# Mutating a minibinder against a Paenibacillus YetF domain protein

The target is the YetF C-terminal domain-containing protein from Paenibacillus sp. UNC496MF.

Target sequence: MAVPVIQEGKPIVEILRKLGMSMDDLEKRLRMAGISQMEDIRTGTLETNGELGYELYPRAKPLCMELSAANGND

Starting binder: SEARRSWVNLNMAVARFAVANDDVPVELVETIQDSYRDLALLTPKVVKSIKKVFKKKAKEAKKKGDKQKQEDAKAALKAFKQFLKENQ

Structure prediction before any mutation:
């Protein structure tokens, strides 16, 4: 049963606490999945085998589209 | 790019802090995470309250000799201050 761990590019702290998963563990799984920036993930789930399932934002980050502040994307 | 970098750093540092300190209300984390979309959430009173939580947890961790929790709390405070600086 997949457990949600990332929503809208942000880690779900309440879930990470319940799983006993550190941010280092989550970031390690992102690197194993080839994801360099958590903010690119629209939804992220931890599968029962420990692998990260994810859906990326298709065209633009919500932060870039919703804010006039400069996007740090180089 | 400094504003965005500071937000990414803040989001990661606060999540690390909050996972390490499970007695910190999730609402505090959510307020910080939502602030990039709505800086009006970070009133001076709210900013002061958030800094107070980070400082309190750093002090508590120091008293218990928990160096990792102390470092996590200090890193969260530092990232929060940097974020505020970059988004004025």
């Amino acid at each position: 049963m997949a457990v949600p761990v990332i929503q809208e590019g942000k880690p779900i702290v309440e879930i990470l606490r319940k799983l006993g998963m550190s941010m280092d563990d989550l970031e390690k799984r992102l690197r194993m999945a080839g994801i360099s920036q958590m903010e690119d993930i629209r939804t992220g789930t931890l599968e029962t085998n420990g692998e990260l399932g994810y859906e990326l934002y298709p065209r633009a980050k919500p932060l870039c589209m919703e804010l006039s502040a400069a996007n740090g994307n180089d | 790019s400094e504003a965005r970098r500071s937000w990414v750093n803040l989001n990661m540092a606060v999540a690390r802090f909050a996972v390490a300190n499970d007695d910190v209300p999730v609402e505090l984390v959510e307020t910080i995470q939502d602030s990039y979309r709505d800086l009006a959430l970070l009133t001076p009173k709210v900013v002061k309250s958030i800094k107070k939580v980070f400082k309190k947890k750093a002090k508590e961790a120091k008293k218990k000799g928990d160096k990792q929790k102390q470092e996590d709390a200090k890193a969260a405070l530092k990232a929060f201050k940097q974020f505020l600086k970059e988004n004025q």

All structures and binding effects described here are predictions, not measurements.

## Helix ends, the loop and binder position 15

The first variant combines R4Q and R37Q. Binder Arg4, in helix 1, forms a salt bridge with target Glu39 and lies against Asn71 and Gly72; Arg37, in helix 2, only grazes target Glu8 and Glu66. Our calculations indicate that the pair is neutral toward complex formation. The binder shifts, and neither glutamine finds a lasting partner, so the Arg4 salt bridge looks dispensable. The starting design remains the current lead.

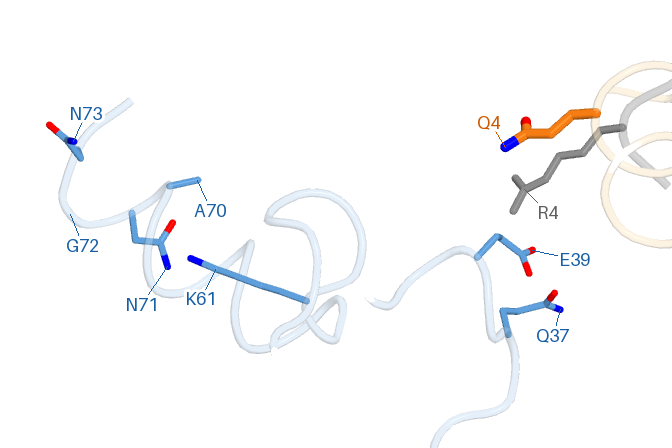
R4Q near target Glu39, Asn71 and Gly72, with the old side chain gray, the new one orange and target residues blue. These views use one predicted model apiece and draw its polar contacts as dashes; the text counts only contacts that most of the models share.

Next is D22G, in the loop where binder Asp22 rests against target Arg17 and makes a backbone hydrogen bond to it. This variant is predicted to bind just like the current lead and is not kept. Gly22 retains the hydrogen bond, suggesting that the backbone does the useful work here.

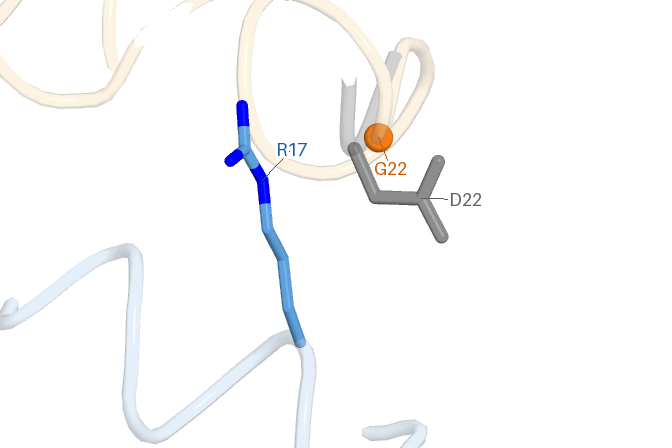
D22G beside target Arg17.

A15S adds a hydroxyl to a helix 1 alanine that nestles against target Pro11 and Met23. Here's the takeaway: predicted binding improves greatly, making this the current lead. Ser15 has the same neighbors, but the binder repositions and its Asp34 gains a salt bridge to target Lys10. A subtly different fit may be responsible, though the local contacts don't explain so large a gain.

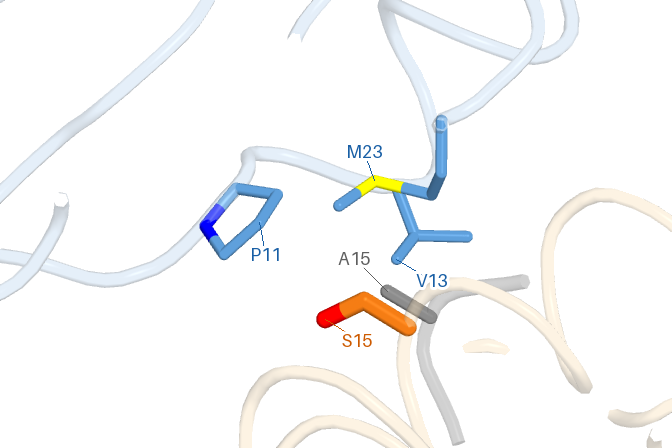
A15S with target Pro11, Val13 and Met23.

## Helix 2 and the patch around target Met23

Y36L replaces a helix 2 tyrosine that has no consistent contact with the target. Bottom line: much poorer predicted binding, so the mutation is dropped. The complex can no longer be modelled reliably. Interface contacts offer no explanation; the ring might support the binder's own structure in this background.

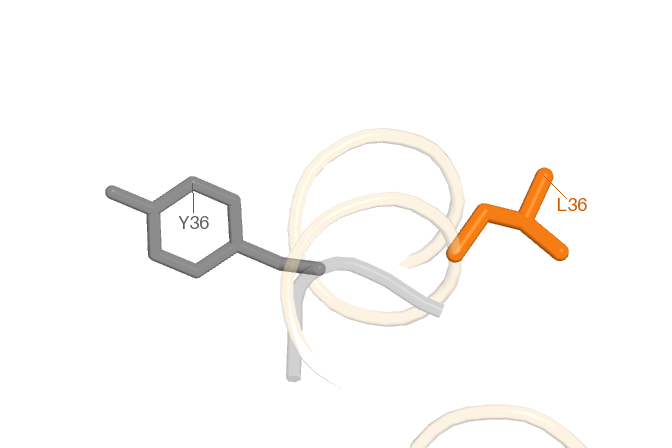
Y36L, with the variant laid onto the earlier design's pose and no target residue close enough to draw.

S1Q, M12K and V29Y come together. Binder Ser1 is free of the target, Met12 lies against target Met23, Glu27 and Met38, and Val29 meets target Val13. After these mutations, the binder is expected to hold on far more loosely than the current lead does. No convincing binding arrangement emerges. Putting charge between methionines or crowding Val13 with a ring could each hurt, but neither is tested alone.

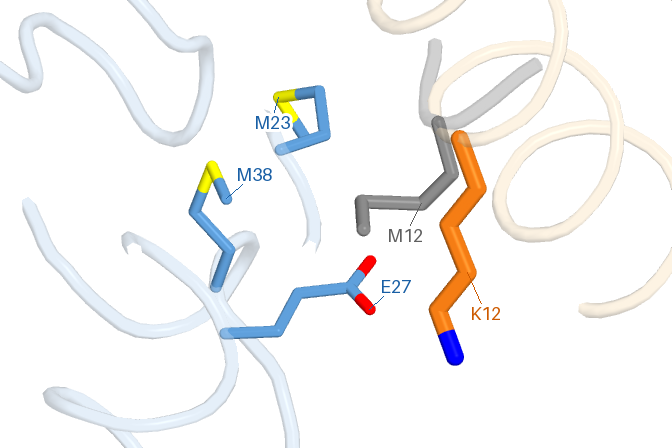
M12K with target Met23, Glu27 and Met38.

Y36L returns alongside D22P, swapping the unengaged binder Tyr36 and the loop aspartate at target Arg17. The calculations indicate that this strongly disfavors complex formation. Pro22 keeps the backbone hydrogen bond, and Leu36 reaches target Lys10 and Ser68. However, binder Trp7 moves from target Lys10 to Glu39, the Asp34 salt bridge breaks, and binder Val26 leaves target Glu14. Since Y36L already fares badly alone, proline need not be the cause.

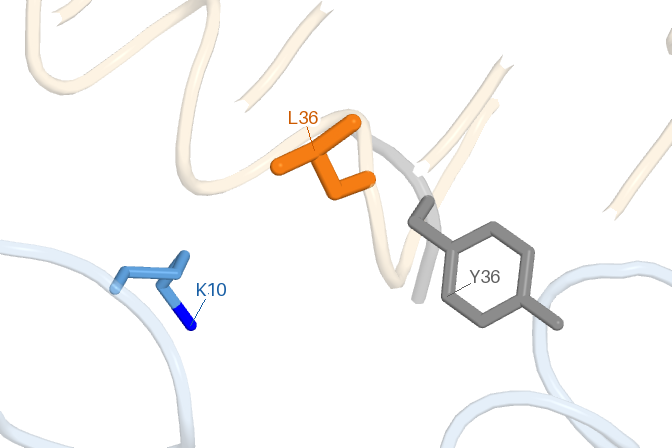
Y36L near target Lys10, with the old binder laid onto the new pose.

The next variant carries R16V, D22R and V24L. Binder Arg16 leans on target Met23 and forms salt bridges with Asp24 and Glu27, while binder Asp22 and Val24 make backbone hydrogen bonds to target Arg17. This combination is predicted to bind much more loosely, and its placement on the target is uncertain. Valine cannot pair with the acidic patch, and Arg22 would bring positive charge toward Arg17; either could contribute.

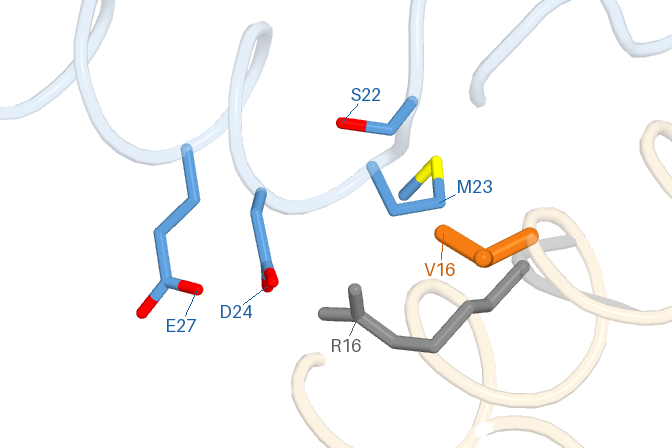
R16V with target Ser22, Met23, Asp24 and Glu27.

N11L is paired with the reversion S15A. Binder Asn11 hydrogen-bonds to the backbone of target Gly9 and touches Lys10, while Ser15 sits against target Pro11 and Met23. The takeaway is that computed binding deteriorates sharply. Leu11 contacts target Lys10 and Pro11 but cannot supply the hydrogen bond, and Ala15 retains only Met23. Undoing the helpful serine may be explanation enough, so the leucine's share is unclear.

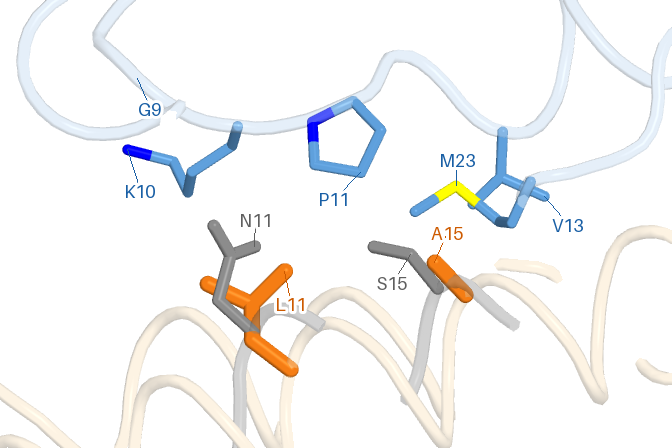
S15A and N11L with target Gly9, Lys10, Pro11, Val13 and Met23.

## Around target Glu8, Lys10 and Glu39

Now take R5E, M12K and R37Y. Binder Arg5 has no regular partner, Met12 covers target Met23, Glu27 and Met38, and Arg37 forms a salt bridge with target Glu8 in the current lead. The bottom line is poorer predicted binding. Glu5 stays unengaged, Tyr37 trades the salt bridge for contact with target Gly72, and Lys12 keeps only Glu27. Losing contact with the methionines is a plausible cost, consistent with the earlier M12K variant.

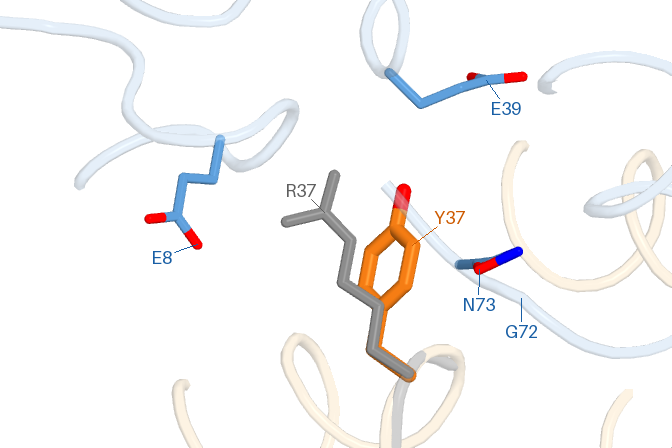
R37Y with target Glu8, Glu39, Gly72 and Asn73, the old binder laid onto the new pose.

V8H, V26L and R37D alter both helices. Binder Val8 touches target Glu39, Val26 touches target Glu14, and Arg37 pairs with target Glu8. With these mutations, the binder is predicted to hold on more tightly, and it becomes the current lead. His8 hydrogen-bonds to target Glu39, as does binder Asn11, and the longer Leu26 spans target Val13, Glu14 and Arg17. Asp37 takes over the Lys10 salt bridge from binder Asp34, despite approaching the like-charged Glu8. Any of these could help, so the credit is shared.

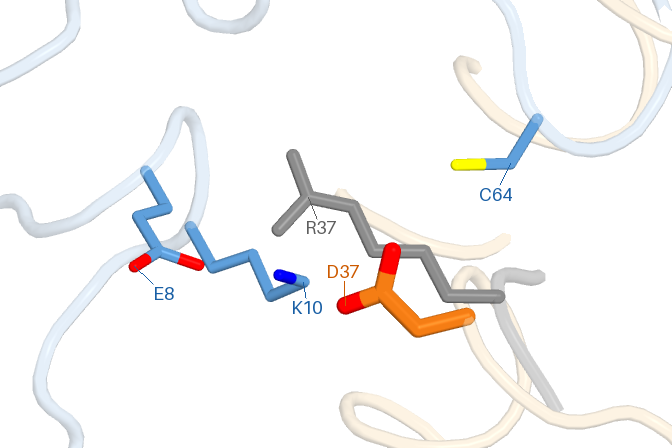
R37D with target Glu8, Lys10 and Cys64, the old binder laid onto the new pose.

W7I and Y36L replace two aromatics. In the current lead, binder Trp7 lies against target Lys10 and Glu39, and Tyr36 against target Lys10 and Met65. Our calculations indicate that the pair favors complex formation, so both mutations carry forward. Ile7 merely brushes Glu39, while Leu36 stays against Lys10. Contacts are lost overall, which doesn't explain the gain. Given its earlier results, Leu36 seems to depend on context, perhaps on Ile7 or the preceding mutations.

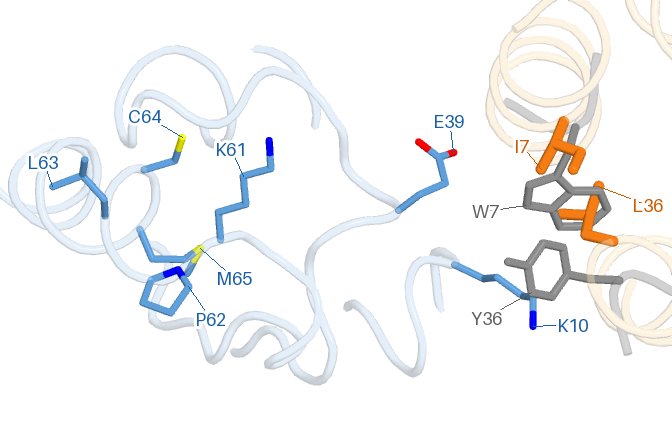
Y36L and W7I with target Lys10, Glu39 and the stretch from Lys61 to Met65.

## Helix 1 polar groups and the helix 2 face

S15N enlarges the binder side chain beside target Pro11 and Met23. The variant is predicted to bind far more loosely, so serine stays. Asn15 keeps Pro11 but loses Met23, binder Met12 also leaves Met23, and binder Asn11 loses its hydrogen bonds to target Gly9 and Glu39. Binder Val19 and Leu26 gain contacts, apparently without compensating. The amide is probably too bulky for a spot where serine outdoes even alanine.

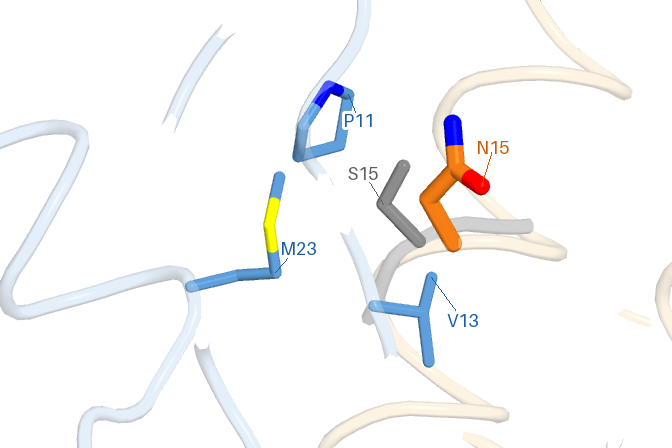
S15N with target Pro11, Val13 and Met23.

H8R and L26S change the binder histidine bonded to target Glu39 and the leucine covering target Val13 and Glu14. The takeaway here is that predicted binding deteriorates. Arg8 forms a salt bridge with target Glu39 and a hydrogen bond with Gln37, while Ser26 bonds to Glu14 but gives up Val13. Binder Asn11 loses its bond to Glu39, and Asp22 its backbone bond to target Arg17. The new polar pairs apparently don't repay those losses.

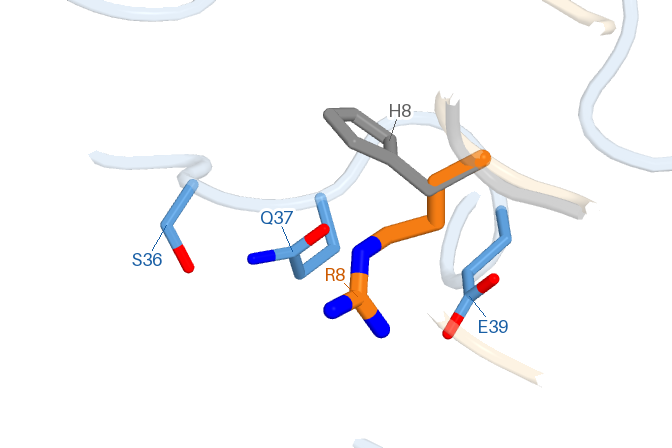
H8R with target Ser36, Gln37 and Glu39.

D37R reverses the charge of the binder aspartate paired with target Lys10. Bottom line: predicted binding is much poorer, with no trustworthy model of the complex. Repulsion from Lys10 is a reasonable guess. Earlier leads tolerate Arg37, though, so the need for aspartate probably depends on the mutations acquired since.

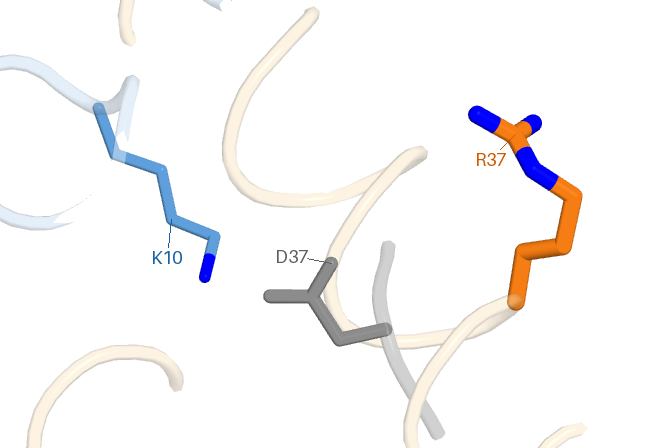
D37R near target Lys10, with the variant laid onto the earlier design's pose.

N11L, L26Y and D37E are tested together. Binder Asn11 bonds to target Gly9 and Glu39, Leu26 covers target Val13 and Glu14, and Asp37 pairs with target Lys10. Afterward, the binder is expected to hold on much more loosely. Leu11 touches target Lys10, Pro11 and Glu39 without hydrogen bonding, and Tyr26 only skims target Glu14 and Arg17. Glu37 keeps the salt bridge but sits near target Glu8. Losing Asn11's bonds is a likely contributor, as both N11L variants fare badly, though neither isolates it.

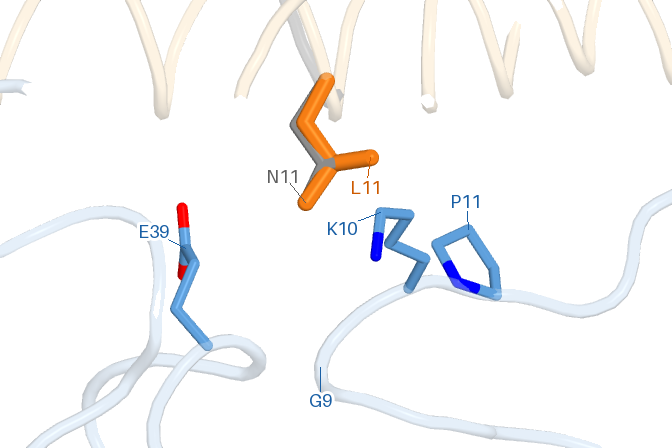
N11L with target Gly9, Lys10, Pro11 and Glu39, the old binder laid onto the new pose.

H8Y and R16N replace the binder histidine at target Glu39 and the arginine that pairs with target Asp24 and Glu27 beside Met23. The calculations indicate that this disfavors complex formation. Tyr8 bonds to Glu27 instead of Glu39, and Asn16 keeps only Met23. Binder Arg4 regains its Glu39 salt bridge, but Asn11 loses its bond there. The short, neutral Asn16 presumably serves the acidic patch poorly, although Tyr8 may share the blame.

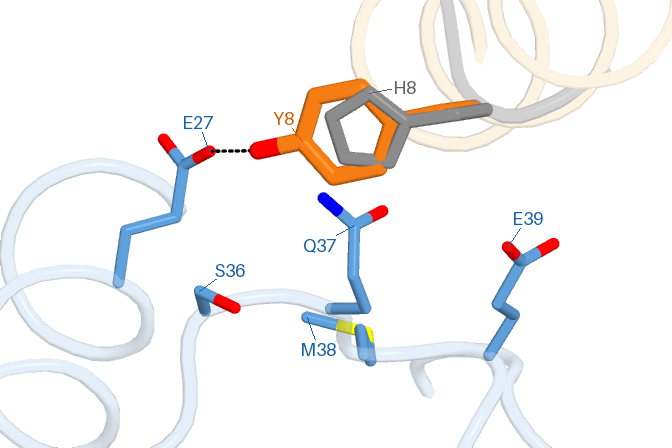
H8Y with target Glu27, Ser36, Gln37, Met38 and Glu39.

## What this target wants from a binder

The best design carries W7I, V8H, A15S, V26L, Y36L and R37D. It has a confidently modelled interface and is predicted to bind far better than the starting design.

Final binder: SEARRSIHNLNMAVSRFAVANDDVPLELVETIQDSLDDLALLTPKVVKSIKKVFKKKAKEAKKKGDKQKQEDAKAALKAFKQFLKENQ

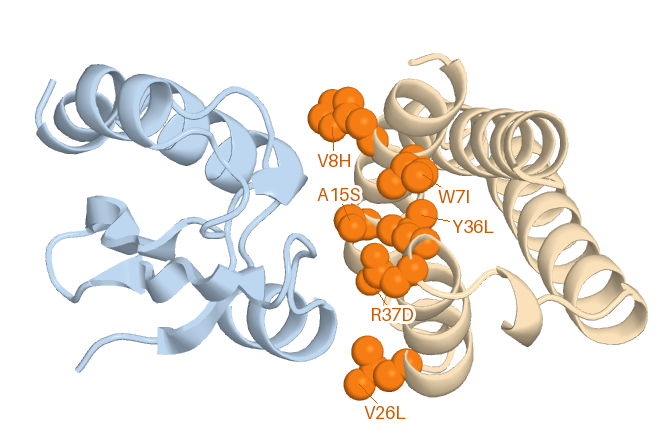
The final complex, with the target pale blue, the binder pale orange and side chains that differ from the start as orange spheres.

The clearest predicted preferences, each isolated by a single mutation, are serine at binder position 15, beside target Pro11 and Met23, and aspartate over arginine at position 37, facing target Lys10 in the final background.

More tentatively, the predictions favor hydrogen-bonding His8 and Asn11 toward target Glu39 and Gly9, hydrophobic Met12 against target Met23 and Met38, and positive Arg16 at target Asp24 and Glu27. Aliphatic Leu26 and Val29 suit target Val13. The binder loop holds target Arg17 through backbone hydrogen bonds and tolerates glycine at position 22, while binder Gln33 bonds to the backbone of target Pro11.

The predictions argue against asparagine at binder position 15 and, from combined mutations only, against lysine at 12, leucine at 11 and short neutral residues at 16. Leu36 is favored only alongside Ile7 in the later background, so avoid transferring it alone.